# Side-chain requirements for a nanobody against a Hypocreales CST subunit

This site asks a binder to cover exposed nonpolar side chains while satisfying the charged groups and backbone atoms among them, since burying a polar group without a partner is costly. The target is a Hypocreales protein containing a telomere capping, CST complex subunit domain, and the binder is a nanobody (VHH). All structures and binding effects are computed rather than measured.

Target sequence: MSRGPPPSKLCFLSQVPAQKTGVKVRFLGCVTSYDTQTATVHLGHVYPRGTNVLVAVDLHLVLETMKPGMTDVGEWVNVVGYVEDGRVQALMIWSTGPLDVGEYERAVEEAMALG

Starting nanobody: DVQLVESGGGLVQAGGSLRLSCAASGFTFSSHAMYWGRQAPGKGREWVSGISGRGGYKAYASSVKGRFTISRDNAKNTLYLQMNNLKPEDTALYYCVKLENYILYAQSEPGLIEYWGQGTQVTVSS

The predicted pose of the binder on its target:
Amino acid sequence: MSRGPPPSKLCFLSQVPAQKTGVKVRFLGCVTSYDTQTATVHLGHVYPRGTNVLVAVDLHLVLETMKPGMTDVGEWVNVVGYVEDGRVQALMIWSTGPLDVGEYERAVEEAMALG
Amino acid sequence: DVQLVESGGGLVQAGGSLRLSCAASGFTFSSHAMYWGRQAPGKGREWVSGISGRGGYKAYASSVKGRFTISRDNAKNTLYLQMNNLKPEDTALYYCVKLENYILYAQSEPGLIEYWGQGTQVTVSS
């Protein structure tokens, strides 16, 4: 039996709402809005085509280390966090520099096919 | 080298309390968010509670809100979890986790970079 925190499950943002509470996820999303009163960002990623999913991500634990501009509408960010009550409690958030969204989508598809 | 050593677990009756400690070394403790996780025998691993580096923000899993309190003493490099009104479902191996600063890994395709201790067992009898 493995010990310590579990590895994150790499998935598309559109799959996050189907994850059970307590599952650790890793996903890419684009900021659509930010609520400063609750420190909650809403992320979207329309993939596969036809999905219309927004995921609420609680940023309270990462606020002290976030770079300026990460909550600007249109920013692409990676998130690792736990699913809790239909939301994600972020543990890490980052931008990895220039992003080819299509390459990302293909890589995740390939990882899921192998798994 | 990062070391995290948990202590304070034990056997307690339902309704009781325990205080867990996590002694940290090998990094600048006050600049890192920390969290507690737990694993029950034969079950998945759960997130319990997290705290920002300076201690200004605390978050709790819904199953422990109102019963558990996370805190830290940055002068002593120690993370705490006060657990009150314990229930049999709280029985688990509890471990502390150091969260990595995301800015250090922006160019290197960060994986899951977490450091954790060996854990301390909490057993709650009915």

Numbering is sequential along each chain, and residues belong to the binder unless assigned to the target. Each round modifies the incumbent, the best design so far.

## Round 1: L99Q, Y102Q, A106V

With L99Q, Y102Q and A106V in CDR3, predicted affinity is lower. In the starting design, Leu99 rests against target Leu91, while Tyr102 and Ala106 only graze the target. A polar glutamine may suit that leucine poorly, but the variant cannot be placed reliably.

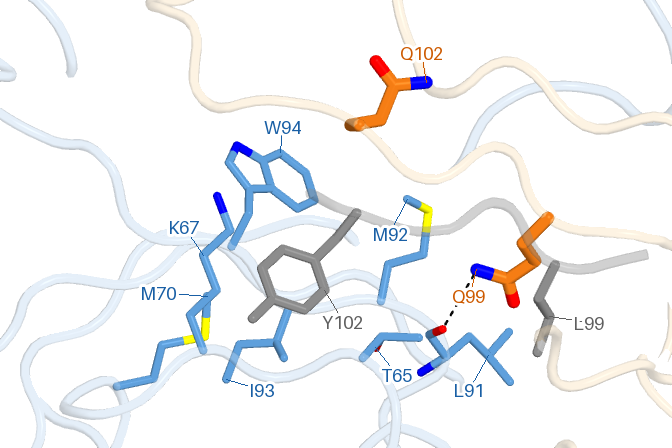
Y102Q and L99Q near target Leu91, Met92 and Trp94, with old side chains gray, new ones orange and target residues blue. These views use one predicted model apiece and draw its polar contacts as dashes; the description keeps to bonds found in a majority of the models.

## Round 2: S52T, E114Y

S52T and E114Y are predicted to destabilize the complex. Ser52 makes little contact, whereas Glu114 lies against target Pro5 and forms a salt bridge with target Lys24. Tyrosine lacks that charge, a plausible cost, although no dependable binding mode emerges.

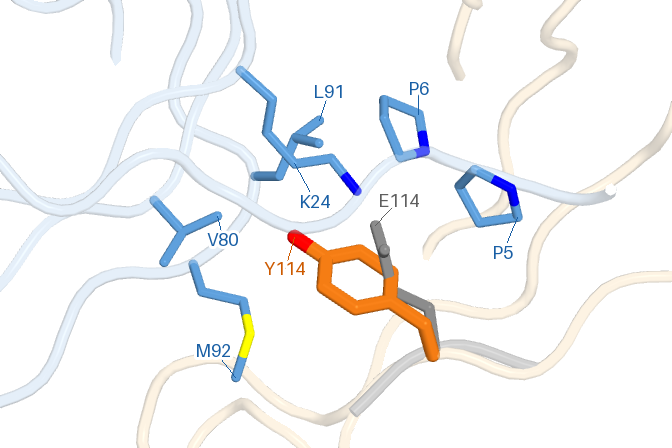
E114Y, overlaid on the earlier pose, near target Pro5 and Lys24.

## Round 3: Y35I, N101T, I103W

The variant carrying Y35I, N101T and I103W is expected to be a weaker binder. In the incumbent, Tyr35 of CDR1 hydrogen-bonds to target Tyr82 and contacts target Leu91, Asn101 skims target Thr65, and Ile103 meets target Lys67. The new geometry is uncertain, but isoleucine cannot replace the tyrosine's hydrogen bond.

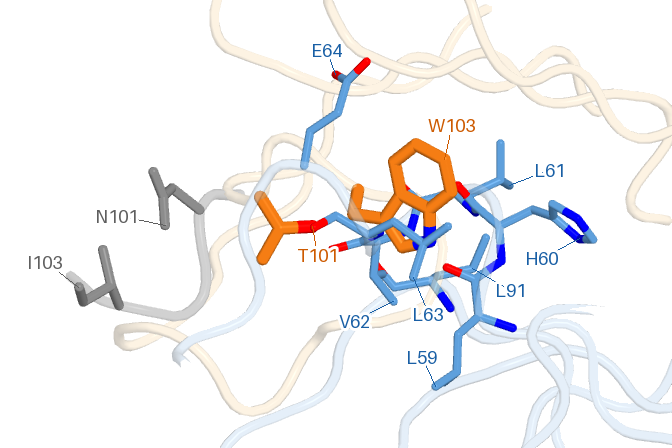
I103W and N101T, overlaid on the earlier pose, with target Leu61, Val62 and Glu64.

## Round 4: I51T, R54K

The modelled interaction gets weaker with I51T and R54K in CDR2. Ile51 and Arg54 only brush target Leu61 and Glu64, respectively, and the variant has no reliable placement. These contacts do not explain the loss.

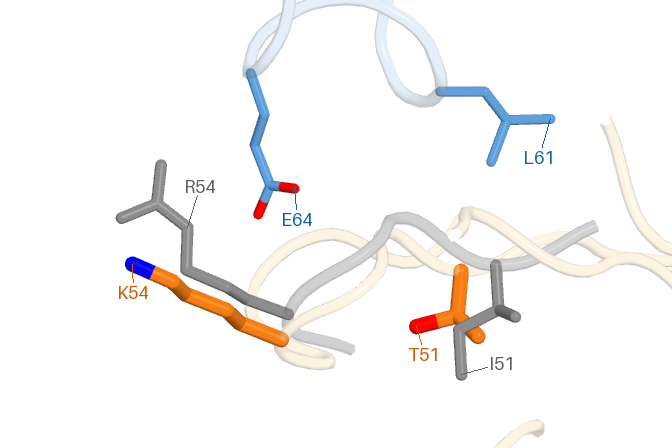
R54K and I51T beside target Leu61 and Glu64.

## Round 5: K58T, N101L, P110G

Predicted affinity is much higher with K58T, N101L and P110G, and this variant becomes the incumbent. Leu101 lies against target Met92 and Trp94, where asparagine only skimmed target Thr65. Gly110 trades proline's contact with target Trp94 for a backbone hydrogen bond to target Arg26, and Thr58 comes just within reach of the target. Elsewhere, Trp47 gains a hydrogen bond to target Glu84.

Nonpolar burial and a freer CDR3 backbone may both help, but their contributions are not separated.

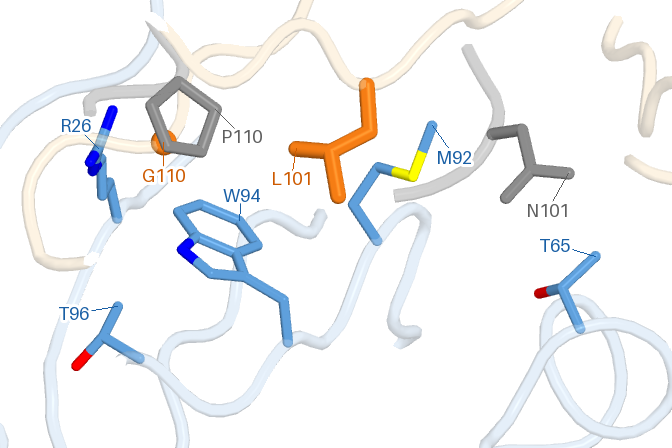
P110G and N101L near target Arg26, Met92 and Trp94.

## Round 6: G53L, A59W, E100Y, L101I

Together, G53L, A59W, E100Y and L101I are predicted to destabilize the complex severely. The incumbent's Gly53 backbone bonds to target Glu64, Ala59 fits against target Leu61 and Gln89, and Glu100 makes little contact. Added bulk could crowd CDR2, and isoleucine could disturb the packing of Leu101, but no trustworthy structure confirms either effect.

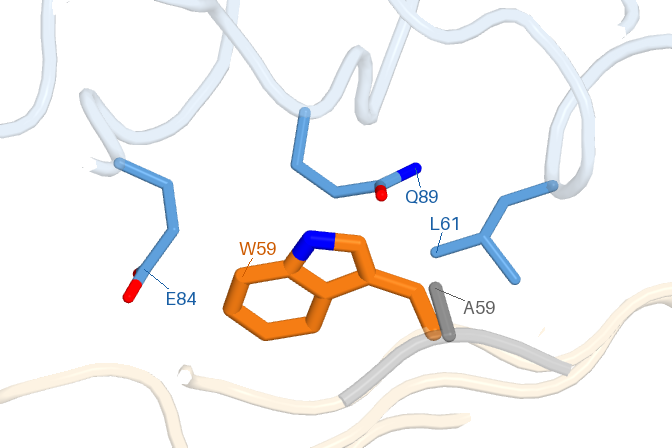
A59W, overlaid on the earlier pose, near target Leu61, Glu84 and Gln89.

## Round 7: I51T, L99T, S108F, E114T

A much weaker binder is expected from I51T, L99T, S108F and E114T. Ile51 and Ser108 are marginal contacts. The variant's placement is unresolved, but threonines probably sacrifice both the packing of Leu99 on target Leu91 and the pairing of Glu114 with target Lys24.

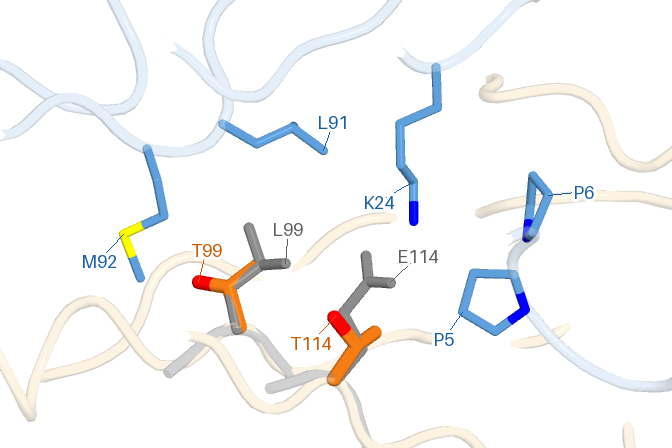
E114T and L99T, overlaid on the earlier pose, near target Pro5, Lys24 and Leu91.

## Round 8: G50I, E114D

G50I with E114D gives much lower predicted affinity. Aspartate keeps the charge but may be too short to reach target Lys24. Alternatively, isoleucine may not fit where Gly50 grazes target Leu61. Without a reliable complex, both remain possible.

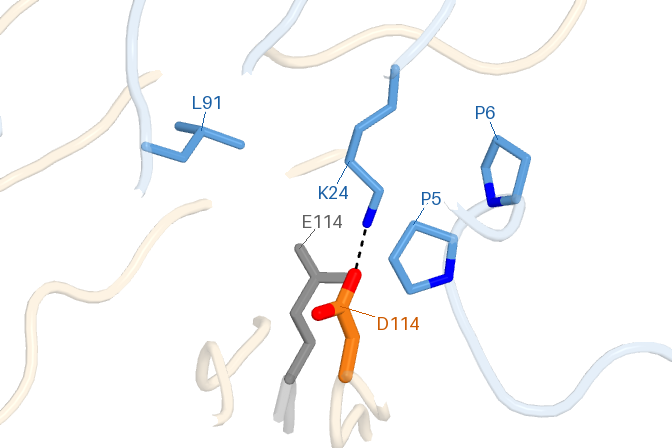
E114D near target Pro5 and Lys24.

## Round 9: R54S, G111Y

The modelled interaction gets stronger with R54S and G111Y, and both are carried forward. Ser54 keeps the backbone hydrogen bond to target Glu64 and replaces arginine's packing with a side-chain hydrogen bond. A short hydroxyl donor appears well matched to this carboxylate. Tyr111 only brushes target Met92, as glycine did target Arg26 and Trp94, though it may still contribute.

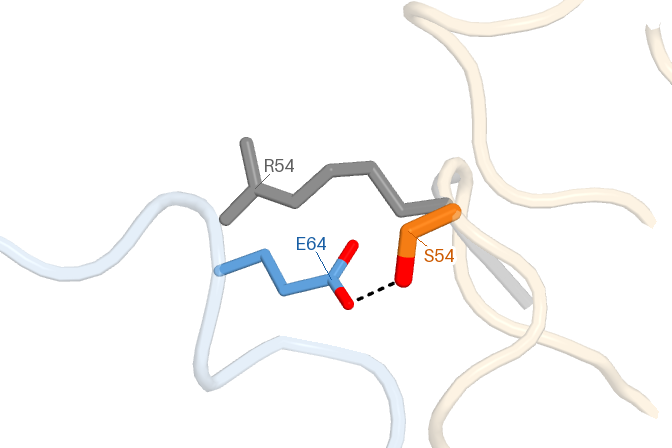
R54S beside target Glu64.

## Round 10: G53P, E109D

Predicted affinity is essentially unchanged by G53P and E109D, so the incumbent stays. Pro53 rests against target Glu64 in place of glycine's backbone hydrogen bond, and Asp109 loses glutamate's salt bridge with target Arg26. Either those interactions add little or the new packing offsets their loss.

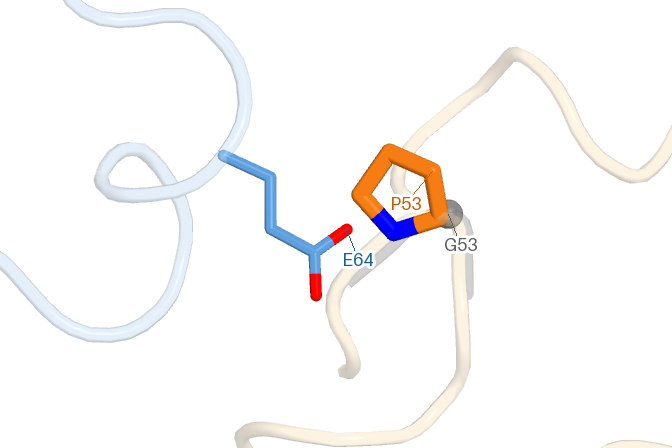
G53P beside target Glu64.

## Round 11: S52H, S54K, I103L

S52H, S54K and I103L make the modelled interaction much weaker. Both incumbent serines hydrogen-bond to target Glu64, and Ile103 now contacts target Trp94. The variant cannot be positioned with confidence, but larger side chains may disrupt the close fit around the carboxylate, despite lysine's complementary charge.

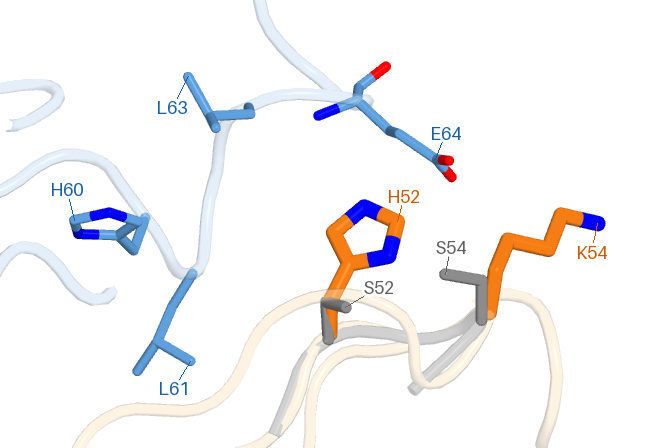
S52H and S54K near target His60, Leu61 and Glu64.

## Round 12: Y35N, G53A

With Y35N and G53A, the nanobody is expected to be a far weaker binder. Asn35 loses tyrosine's hydrogen bond and packing with target Tyr82 and scarcely reaches target Leu91. The binder shifts, and Arg45 and Tyr95 lose interactions with target Gly4. Because Ala53 keeps the backbone bond to target Glu64, the missing tyrosine is the likelier cause.

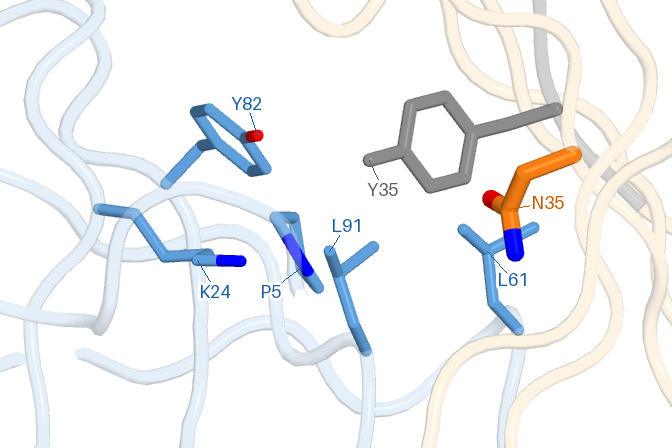
Y35N near target Leu61, Tyr82 and Leu91.

## Round 13: G56H, Y57T, L112F

Predicted affinity falls sharply with G56H, Y57T and L112F. Tyr57 spans target His60, Leu63 and Glu64, whereas the smaller threonine retains only the histidine, adding a hydrogen bond to its backbone. Phe112 keeps leucine's contacts with target Val80 and Met92 and adds target Lys24, while position 56 stays peripheral. Lost aromatic coverage at 57 or excess bulk at 112 could be responsible.

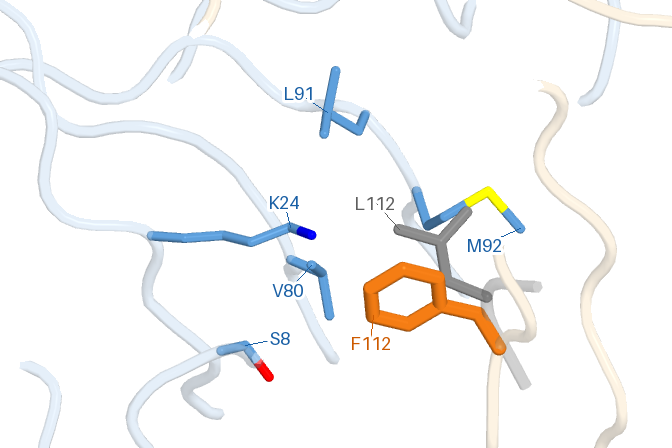
L112F near target Lys24, Val80 and Met92.

## Round 14: A33I, G53P, L101Q, Q107G

A33I, G53P, L101Q and Q107G are predicted to stabilize the complex, and all enter the incumbent. Ile33 covers target Leu61 and Val62, a nonpolar patch that alanine hardly reached. Gln101 retains leucine's contact with target Met92 and adds a hydrogen bond to the backbone of target Leu91. The Gly107 backbone bonds to target Trp94, which glutamine only grazed. Collectively, these gains appear to outweigh the bond to target Glu64 that Pro53 gives up.

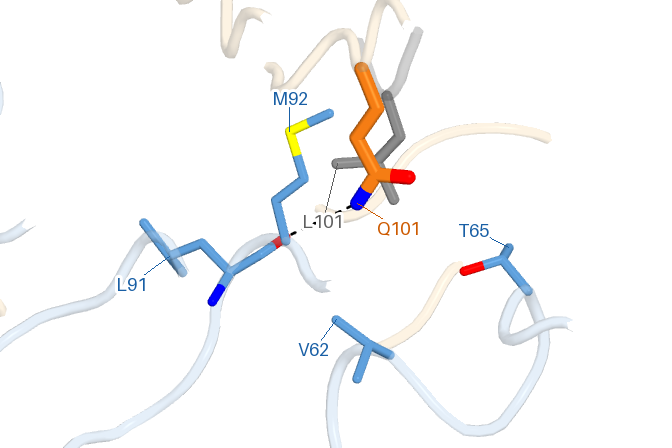
L101Q near target Leu91 and Met92.

## Round 15: P53K, I103F, S108T

The modelled interaction gets weaker with P53K, I103F and S108T. Lys53 and Thr108 replace glancing contacts with backbone bonds to target Glu64 and Trp94, respectively, and Phe103 meets target Met92 and Trp94 as isoleucine did. However, Tyr35, Gln39 and Arg45 lose interactions with target Leu91, Ser2 and Pro6, respectively. The local gains may come at the expense of fit elsewhere.

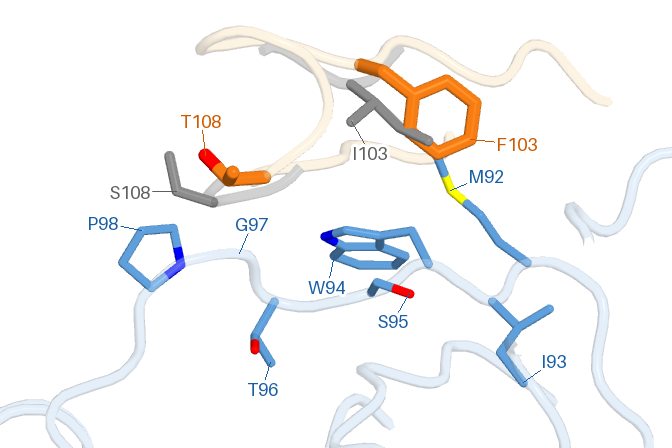
S108T and I103F near target Met92, Trp94 and Gly97.

## Round 16: S54D, L112F

S54D and L112F are predicted to destabilize the complex greatly. Asp54 puts a negative charge where serine donated a hydrogen bond to target Glu64, and Ser52 loses its own bond to that residue. Phe112 exchanges target Leu91 and Met92 for target Pro7 and Lys24. Charge repulsion is a likely cost, though the phenylalanine may share responsibility.

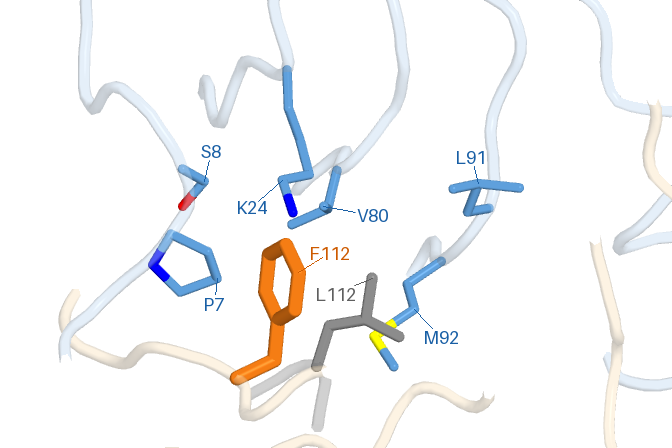
L112F near target Pro7, Lys24 and Val80.

## The resulting design

The round 14 design is the best overall, with much higher predicted affinity than the start. Relative to that sequence, it carries A33I, G53P, R54S, K58T, N101Q, Q107G, P110G and G111Y.

Final nanobody: DVQLVESGGGLVQAGGSLRLSCAASGFTFSSHIMYWGRQAPGKGREWVSGISPSGGYTAYASSVKGRFTISRDNAKNTLYLQMNNLKPEDTALYYCVKLEQYILYAGSEGYLIEYWGQGTQVTVSS

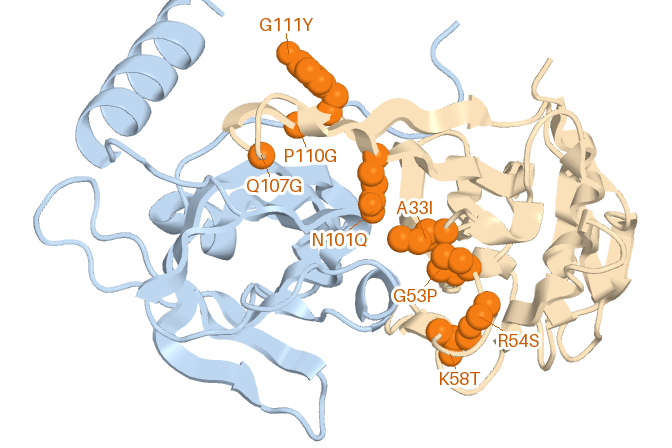
The final complex, with the target pale blue, the binder pale orange and side chains that differ from the start as orange spheres.

## What this target wants from a binder

Because substitutions always come in groups, preferences at single positions are inferences. On the target's strands, the predictions favor aliphatic side chains at binder positions 99, 103 and 112, covering target Val80, Leu91, Met92 and Trp94. Position 101 suits a side chain that reaches target Met92, with glutamine adding a hydrogen bond. Glycines at 107 and 110 contribute through their backbones.

Around the target's helix, the predictions favor nonpolar Ile33, aromatic Tyr57 and compact Ala59, with small hydroxyl donors at 52 and 54 for target Glu64. Tyr35 supplies a ring and a hydroxyl for target Tyr82, and Glu114 a long acidic side chain for target Lys24. Framework Arg45, Tyr95 and Trp116 hold the target's N-terminal loop, while Trp47 lies against target Leu61, Tyr82 and Gln89.

The predictions disfavor designs that replace Tyr35 or Glu114, make position 99 polar, put phenylalanine at 112, add bulk at 50, 52 or 59, or bring negative charge beside target Glu64.